The target is a bacterial transposase from Pseudomonadota, or possibly one domain of it: MARPLRFEFAGALYHVTSRGDGREDIFCAVGDRRVFIDVLAGVWGRFNWIIHAYCLMTNHYHLLVEIPDGNLSKGMRELNGVYTQRFNRVYQRVGHVFQGR

The starting binder is a nanobody (VHH) of 121 residues: QVQLQESGGGLEQPGGSLRLSCATSGVDFDDYLVGWYRQAPGKQRELVATFLRGGRTLYADFVEGRFTISRDNAKNTVYLQMNGLRPEDTAVYYCHALELLPSSGRGYLYWGQGTQVTVSS

Modelled complex:
């Protein structure tokens, strides 16, 4: 299981990608994208992010995000973690949804 | 096409008040999260207040109950009532709209041109 290195700097702009574990789908229905967007909006507000764009594929997502407070790792843990809990509940699964977690 | 036009900035004394307006066009409040960022000289932009889905609101911790976001759907306008102004509130205030399109799976953040708020003694 590989985790890309990231440098966290206050005010840095990031192109972020997260992918499903084993390249499995992370968005199986439109409702899953709605859940993800709601979680993302919460992280956005809580961590003072600036989300310039997002793109939700089937088995991965992209964010173009600016991180004024240098908290990318904490915000990503919350984003992926909360979505994982919701996804696992909906599909009656356990374990990781995202690669490297 | 999304357009955001801010107004209401100006010079104020500490403890004073200002009301910012963001006139929107091409924005459906069901499909966009509209709110306010600010950028102080030499600092990064930071979220001030925003609407969330379902009409809920979110405020940055530094607001400390001094600002109130509101909207008038008939006028397609979002407001920021700013009370108890402090010198550290000096910044350009930007209206923003975050596009929420779950069916397409993509969205962009749109900005207005900004309005200057200056708080000095």
């Amino acid at each position: 299981m590989a985790r890309p290195l990231r440098f966290e700097f206050a005010g840095a702009l990031y192109h972020v990608t997260s992918r499903g574990d084993g390249r499995e789908d992370i968005f199986c229905a439109v409702g899953d994208r709605r859940v993800f967007i709601d979680v993302l909006a919460g992280v956005w507000g809580r961590f003072n992010w600036i989300i310039h764009a997002y793109c939700l594929m089937t088995n991965h997502y992209h964010l173009l995000v600016e991180i004024p407070d240098g908290n990318l790792s904490k915000g990503m843990r919350e984003l992926n973690g909360v979505y994982t809990q919701r996804f696992n509940r909906v599909y009656q699964r356990v374990g990781h949804v995202f690669q490297g977690r | 096409q999304v357009q955001l036009q801010e107004s209401g900035g100006g010079l104020e004394q500490p403890g004073g008040s200002l009301r910012l307006s963001c006139a929107t066009s091409g924005v459906d409040f069901d499909d966009y999260l509209v709110g306010w960022y600010r950028q102080a000289p030499g600092k990064q932009r930071e979220l001030v207040a925003t609407f969330l889905r379902g009409g809920r609101t979110l405020y940055a911790d530094f607001v400390e109950g001094r600002f109130t976001i509101s909207r008038d759907n008939a006028k397609n306008t979002v407001y920021l009532q700013m009370n108890g102004l402090r010198p550290e509130d000096t910044a350009v205030y930007y209206c923003h709209a975050l596009e929420l399109l779950p069916s397409s799976g993509r969205g962009y953040l749109y900005w207005g041109q900004g309005t200057q708020v200056t708080v000095s003694s």

Residues are numbered sequentially along each chain, not by an antibody scheme. Nothing here has been assayed, and every structure and effect on binding is a model's prediction.

The site combines a helical face of the target, including R34, I37, D38, A41, W44 and G45, with strand residues I50 to L56. The binder's CDR3 runs along that strand, while CDR1, CDR2 and several framework residues meet the helical face and its surroundings. Each round alters the template, meaning the best design so far, and is judged against it.

Round 1 makes the substitution L100M in CDR3, where the leucine rests against the target's I37. It yields a binder predicted to be tighter. The methionine keeps that contact and also reaches the target's Y54, probably because its longer, unbranched chain adapts better to this hydrophobic patch. M100 joins the template.

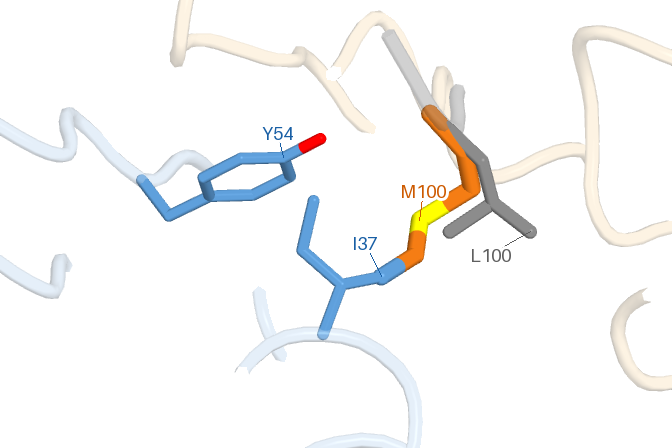
L100M beside target residues I37 and Y54, with the old side chain gray, the new one orange and the target's residues blue. Here and below, any dashes link polar atoms that lie close in one sampled model; a bond that most other predictions lack is treated as absent in the text.

Round 2 tests L58Y in CDR2, replacing a leucine that lies against the target's G45. Predicted affinity worsens, and the template keeps leucine. The tyrosine still touches G45 and adds a hydrogen bond to its backbone. A bulky ring may be awkward so close to the helix, costing more than the bond returns.

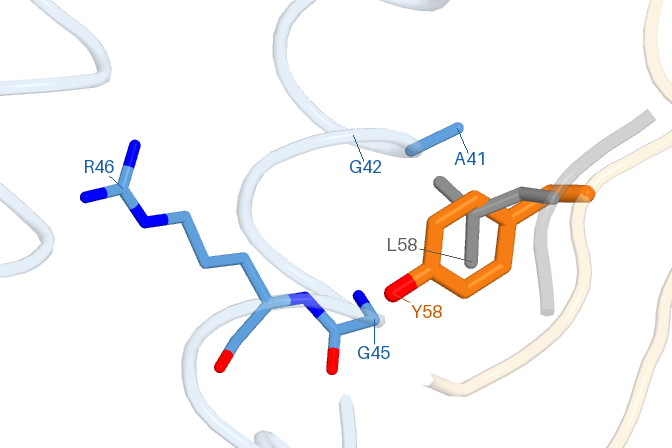
L58Y with target residues A41, G42, G45 and R46.

Round 3 tries G107L, at a CDR3 glycine whose backbone hydrogen-bonds to that of the target's Y54. After this substitution, the binder is expected to bind far more loosely, and the change is dropped. No reliable bound structure emerges. Pairing backbones brings two chains very close, and there may be no room here for leucine.

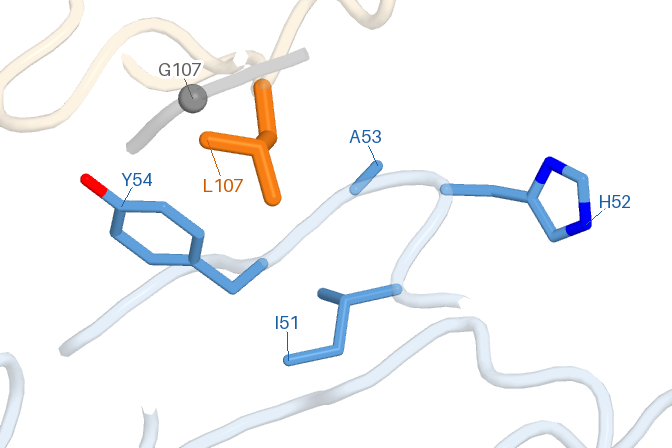
G107L laid onto the template's pose, with target residues I51, H52, A53 and Y54.

Round 4 brings us to G105M, at a glycine paired with the backbone of the target's L56. It hurts predicted binding and is not kept. The pairing survives and the methionine touches the target's R33, but binder residues L101, P102 and R106 lose contacts with the target's Y54, I37 and C55, respectively. The new side chain seems to be accommodated at the expense of the surrounding loop.

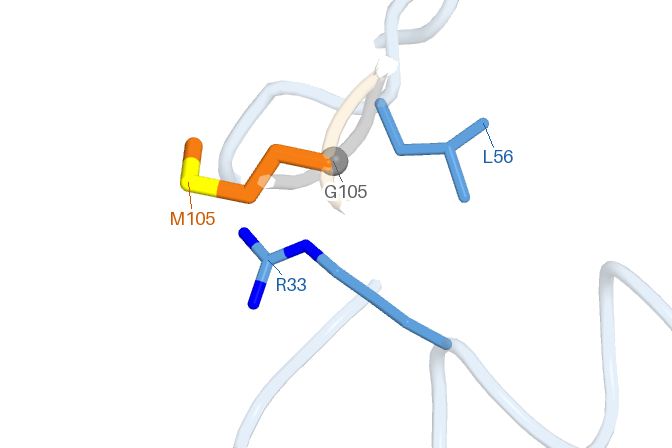
G105M with target residues R33 and L56.

Round 5 returns to the glycine paired with the target's Y54, with G107F. For this variant, the computed strength of binding shrinks sharply, so glycine stays. The complex cannot be modelled with confidence, which fits the idea that a large side chain obstructs the pairing.

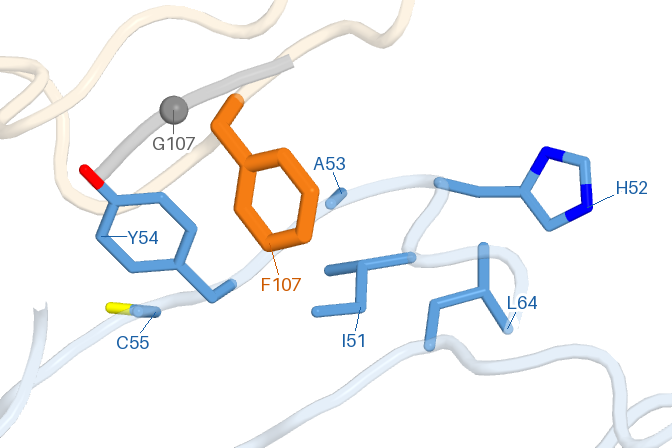
G107F laid onto the template's pose, with target residues I51, H52, A53, Y54, C55 and L64.

Round 6 combines G105S and L109P. The glycine pairs with the target's L56, while the leucine touches the target's I51 and H52 and pairs with the backbone of H52. In short, the prediction is much worse, and neither is kept. No trustworthy pose is found. Proline lacks the amide hydrogen used in strand pairing, making it a natural suspect, but the two effects cannot be separated.

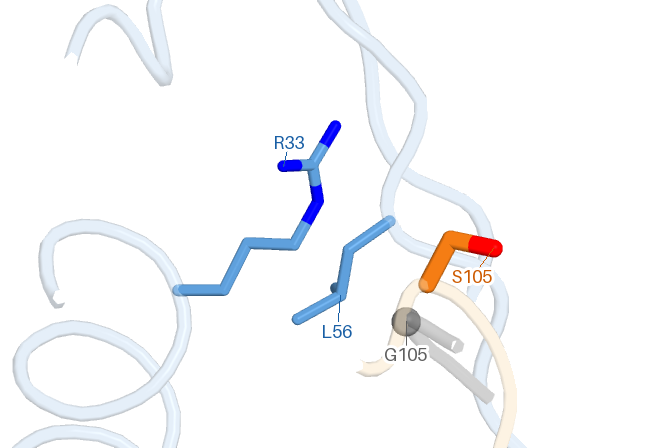
G105S with target residues R33 and L56.

Round 7 makes E99N, at a CDR3 residue that hydrogen-bonds to the target's Y54 through its backbone. This yields a binder predicted to be about equivalent to the template, which stays as it is. Asparagine preserves the bond, suggesting that the glutamate's charge matters little.

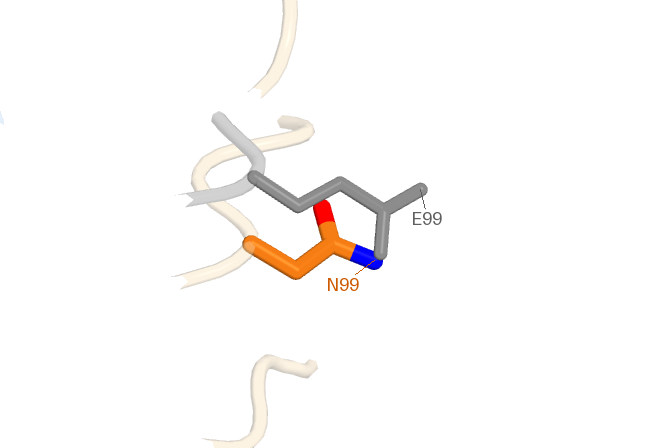
E99N, with no target residue near enough to be drawn.

Round 8 tests L33G in CDR1, removing a side chain that sits against the target's W44. Predicted affinity improves, and G33 enters the template. The glycine has no lasting contact with the target, and the binder also loses L47's contact with target G45 and L101's backbone bond to target Y54. These losses do not explain the gain, though relief of crowding around W44 is one possibility.

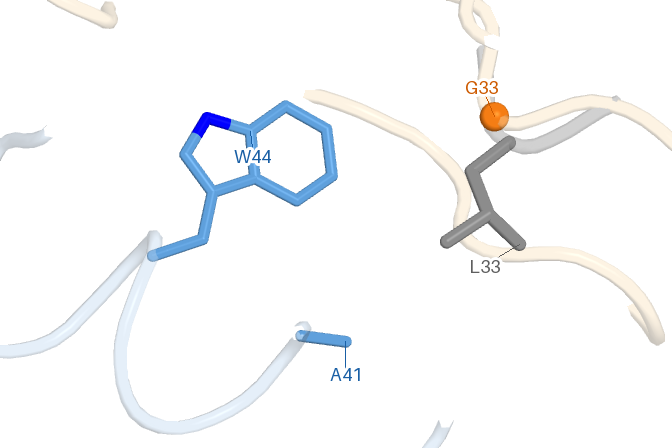
L33G with target residues A41 and W44.

Round 9 pairs R53F in CDR2 with Y108V in CDR3. The arginine forms a salt bridge with the target's D38 but also lies against the like-charged R34, while the tyrosine only grazes the target's H52 and A53. After both substitutions, the binder is predicted to bind more tightly, and both are carried forward. F53 settles against the target's I37 and D38, V108 remains peripheral, and the binder's L98 gains contact with the target's Y54. Removing charge repulsion could help, as could trimming the tyrosine, but this round cannot say which.

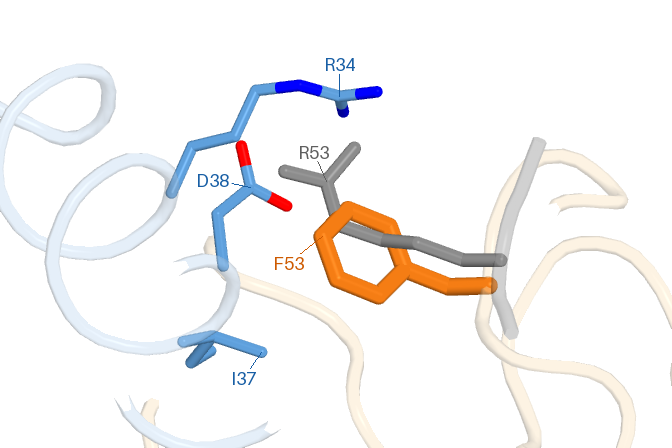
R53F with target residues R34, I37 and D38.

Round 10 looks at the reversal F53R alone, replacing the ring that contacts the target's I37 and D38. It makes little difference to predicted binding, so the template keeps F53. The arginine again sits by the target's R34, this time without the salt bridge. Since phenylalanine is dispensable here, Y108V may account for much of the previous gain, although its sparse contacts do not show how.

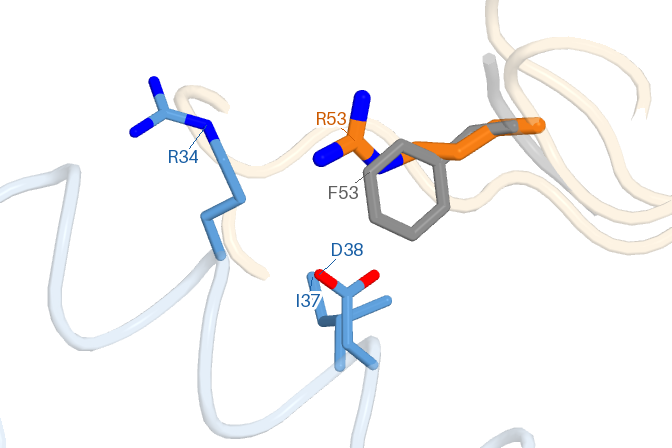
F53R with target residues R34, I37 and D38.

Round 11 combines R56Y, at a CDR2 arginine that brushes the target's D38 and A41, with G107S, at the glycine paired with the target's Y54. For this variant, the predicted strength of binding falls steeply, and both are discarded. The model finds no dependable pose. Serine may crowd the strand, but losing a positive charge near D38 could also contribute.

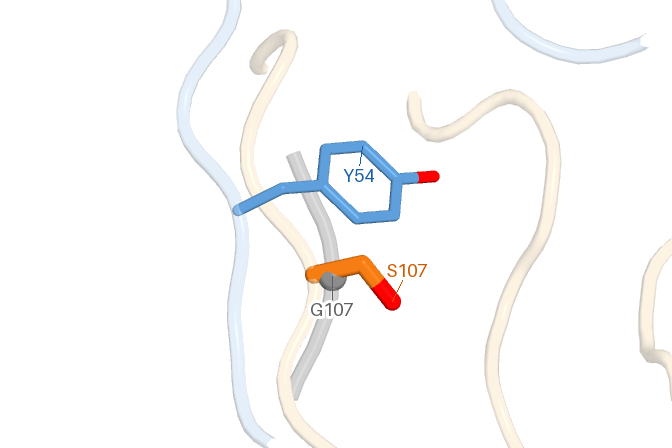
G107S with target residue Y54.

Round 12 tries E99G, again at the residue whose backbone bonds to the target's Y54. In a word, the prediction is worse, and glutamate stays. The bond persists and the binder's R106 gains contact with target C55, but its F53 loses target I37. Because asparagine is tolerated here, the likely cost is glycine's extra flexibility rather than the missing charge.

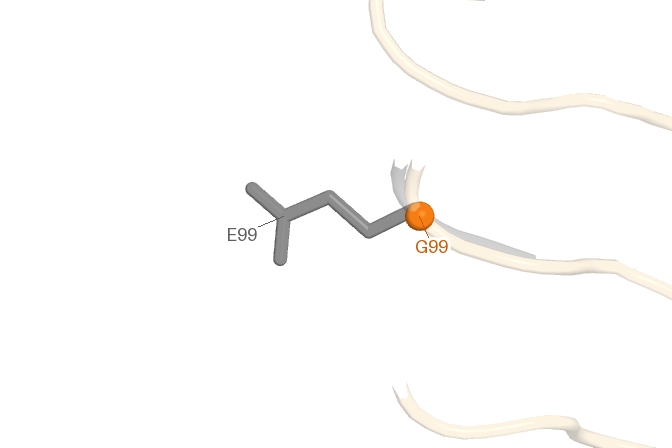
E99G, with no target residue near enough to be drawn.

Round 13 makes P102K, at a CDR3 proline nestled against the target's R33, R34 and I37. It yields a binder predicted to be looser and is set aside. The lysine holds no stable contact, although the binder's R106 picks up target C55. Proline probably both stiffens the loop and fits this surface, whereas lysine brings a positive charge toward the target's arginines.

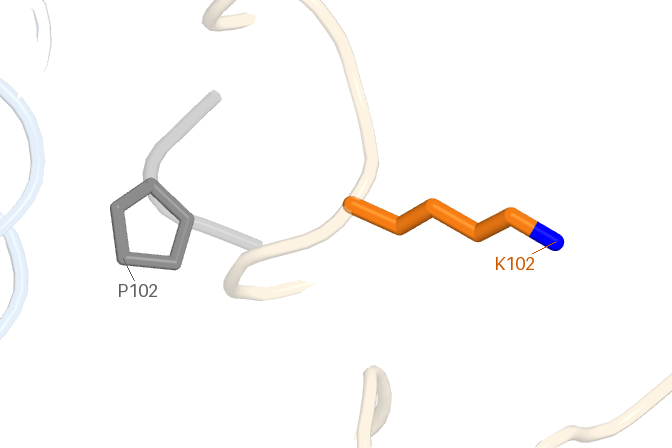
P102K with the template laid onto the variant's pose, and no target residue near enough to be drawn.

Round 14 tests R106W, at a CDR3 arginine only lightly touching the target's Y54 and C55. Predicted affinity declines, so arginine remains. The tryptophan spreads across the target's A53, Y54, C55 and H62. This broader contact does not account for the result, though fitting the ring might strain the neighboring backbone pairing.

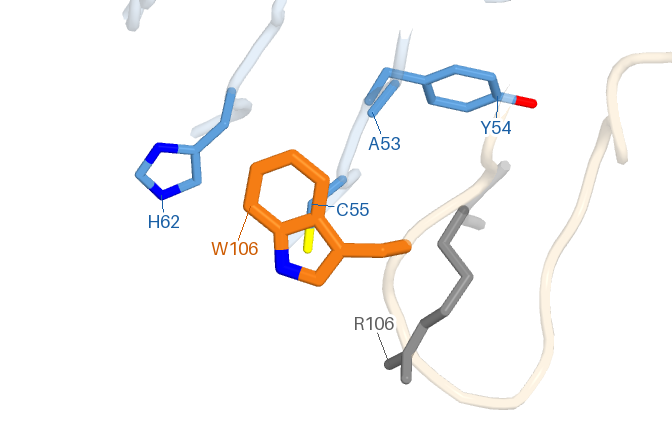
R106W with target residues A53, Y54, C55 and H62.

Round 15 tries L98S, at a CDR3 leucine pressed against the target's I51 and Y54. After this substitution, the binder is expected to bind much more loosely, and leucine is retained. No convincing complex is obtained. A small polar serine presumably cannot fill the hydrophobic space that leucine occupies.

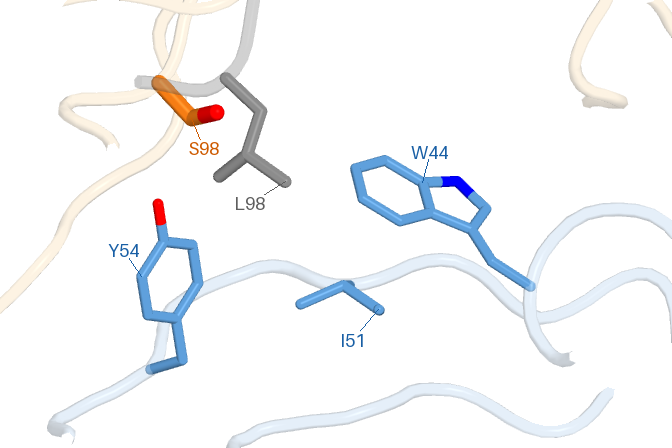
L98S with target residues W44, I51 and Y54.

Round 16 turns to L58A, at a leucine that now only skims the target's A41 and G45. It helps predicted binding, and A58 joins the template. Alanine fits against G45, the binder's R56 gains a hydrogen bond to the backbone of target D38, and its L101 regains the bond to target Y54. Meanwhile, the binder's L98 and P102 lose contact with target Y54 and R33, respectively. Taken with the tyrosine result, this suggests that a small residue lets CDR2 approach the helix more closely.

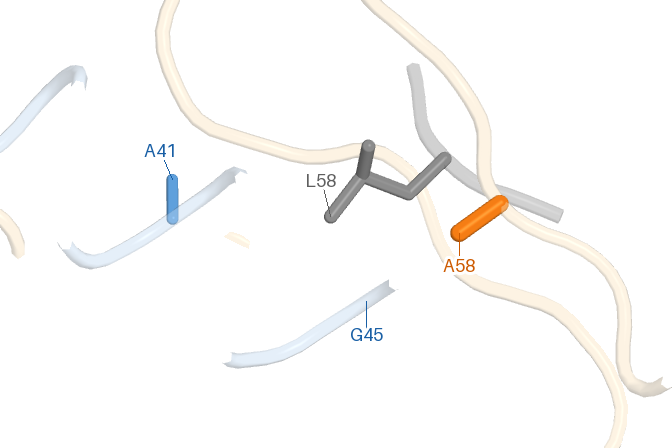
L58A with target residues A41 and G45.

Round 17 combines F53R, at the ring now touching the target's R34, I37 and D38, with G107A, at the glycine paired with the target's Y54. For this variant, the computed strength of binding shrinks, and neither is kept. R53 forms a salt bridge with D38 beside the like-charged R34, while the binder's R56 loses its own bridge to D38. A107 keeps the pairing and touches Y54, but nearby CDR3 contacts rearrange, and the binder's L98 leaves target W44. Since F53R was neutral in an earlier template, alanine may be the costlier change, though it is not tested alone.

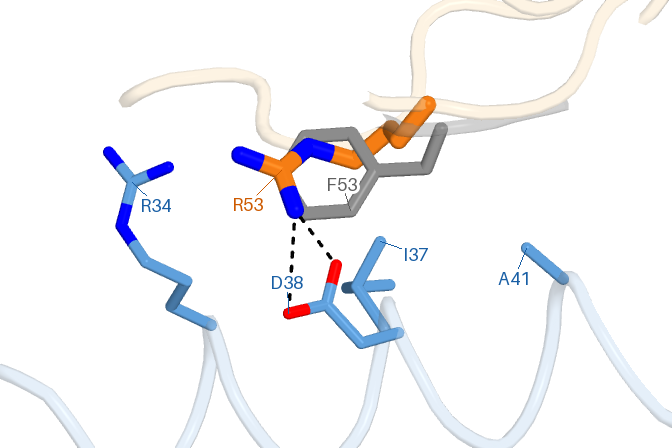
F53R with target residues R34, I37, D38 and A41.

The best design overall is the template from round 16, carrying L33G, R53F, L58A, L100M and Y108V. It is predicted to bind far better than the starting nanobody, with a confidently modelled interface: QVQLQESGGGLEQPGGSLRLSCATSGVDFDDYGVGWYRQAPGKQRELVATFLFGGRTAYADFVEGRFTISRDNAKNTVYLQMNGLRPEDTAVYYCHALEMLPSSGRGVLYWGQGTQVTVSS

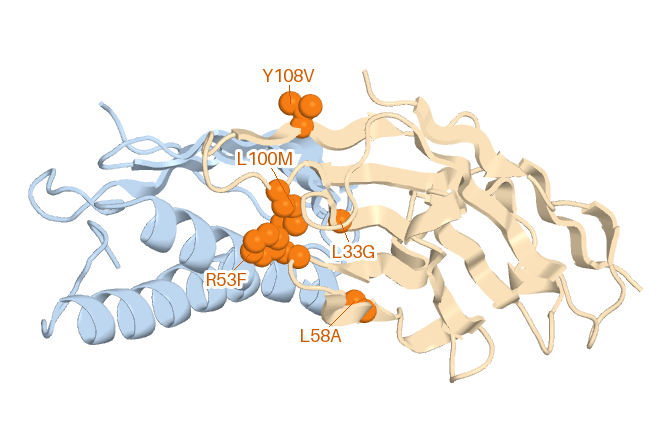
The whole final complex, with the target pale blue, the binder pale orange and the side chains that differ from the start as orange spheres.

For this target, the predictions favor a CDR3 that pairs closely with the strand, with binder residues G105, G107 and L109 bonding backbone to backbone with target L56, Y54 and H52. They favor keeping both glycines, since every variant that replaces either fares worse. Hydrophobic side chains support the pairing, with the binder's L98 against target W44 and I51, M100 against I37 and A41, and P102 against R34 and I37.

Around the target's W44, the modelled interface also uses the binder's Y37, T50, L52 and H96, which these rounds leave untested, and the binder's R56 supplies a salt bridge to target D38. Small residues are favored at binder positions 33 and 58, and probably valine over tyrosine at 108. Position 53 accepts phenylalanine or arginine, and 99 accepts glutamate or asparagine.

The predictions argue against bulk at binder positions 58 and 105 to 107, serine at 98, glycine at 99, lysine at 102 and probably proline at 109. Here, extra contacts alone do not make a better design, and the models appear to prefer side chains that leave room for a close fit to both strand and helix.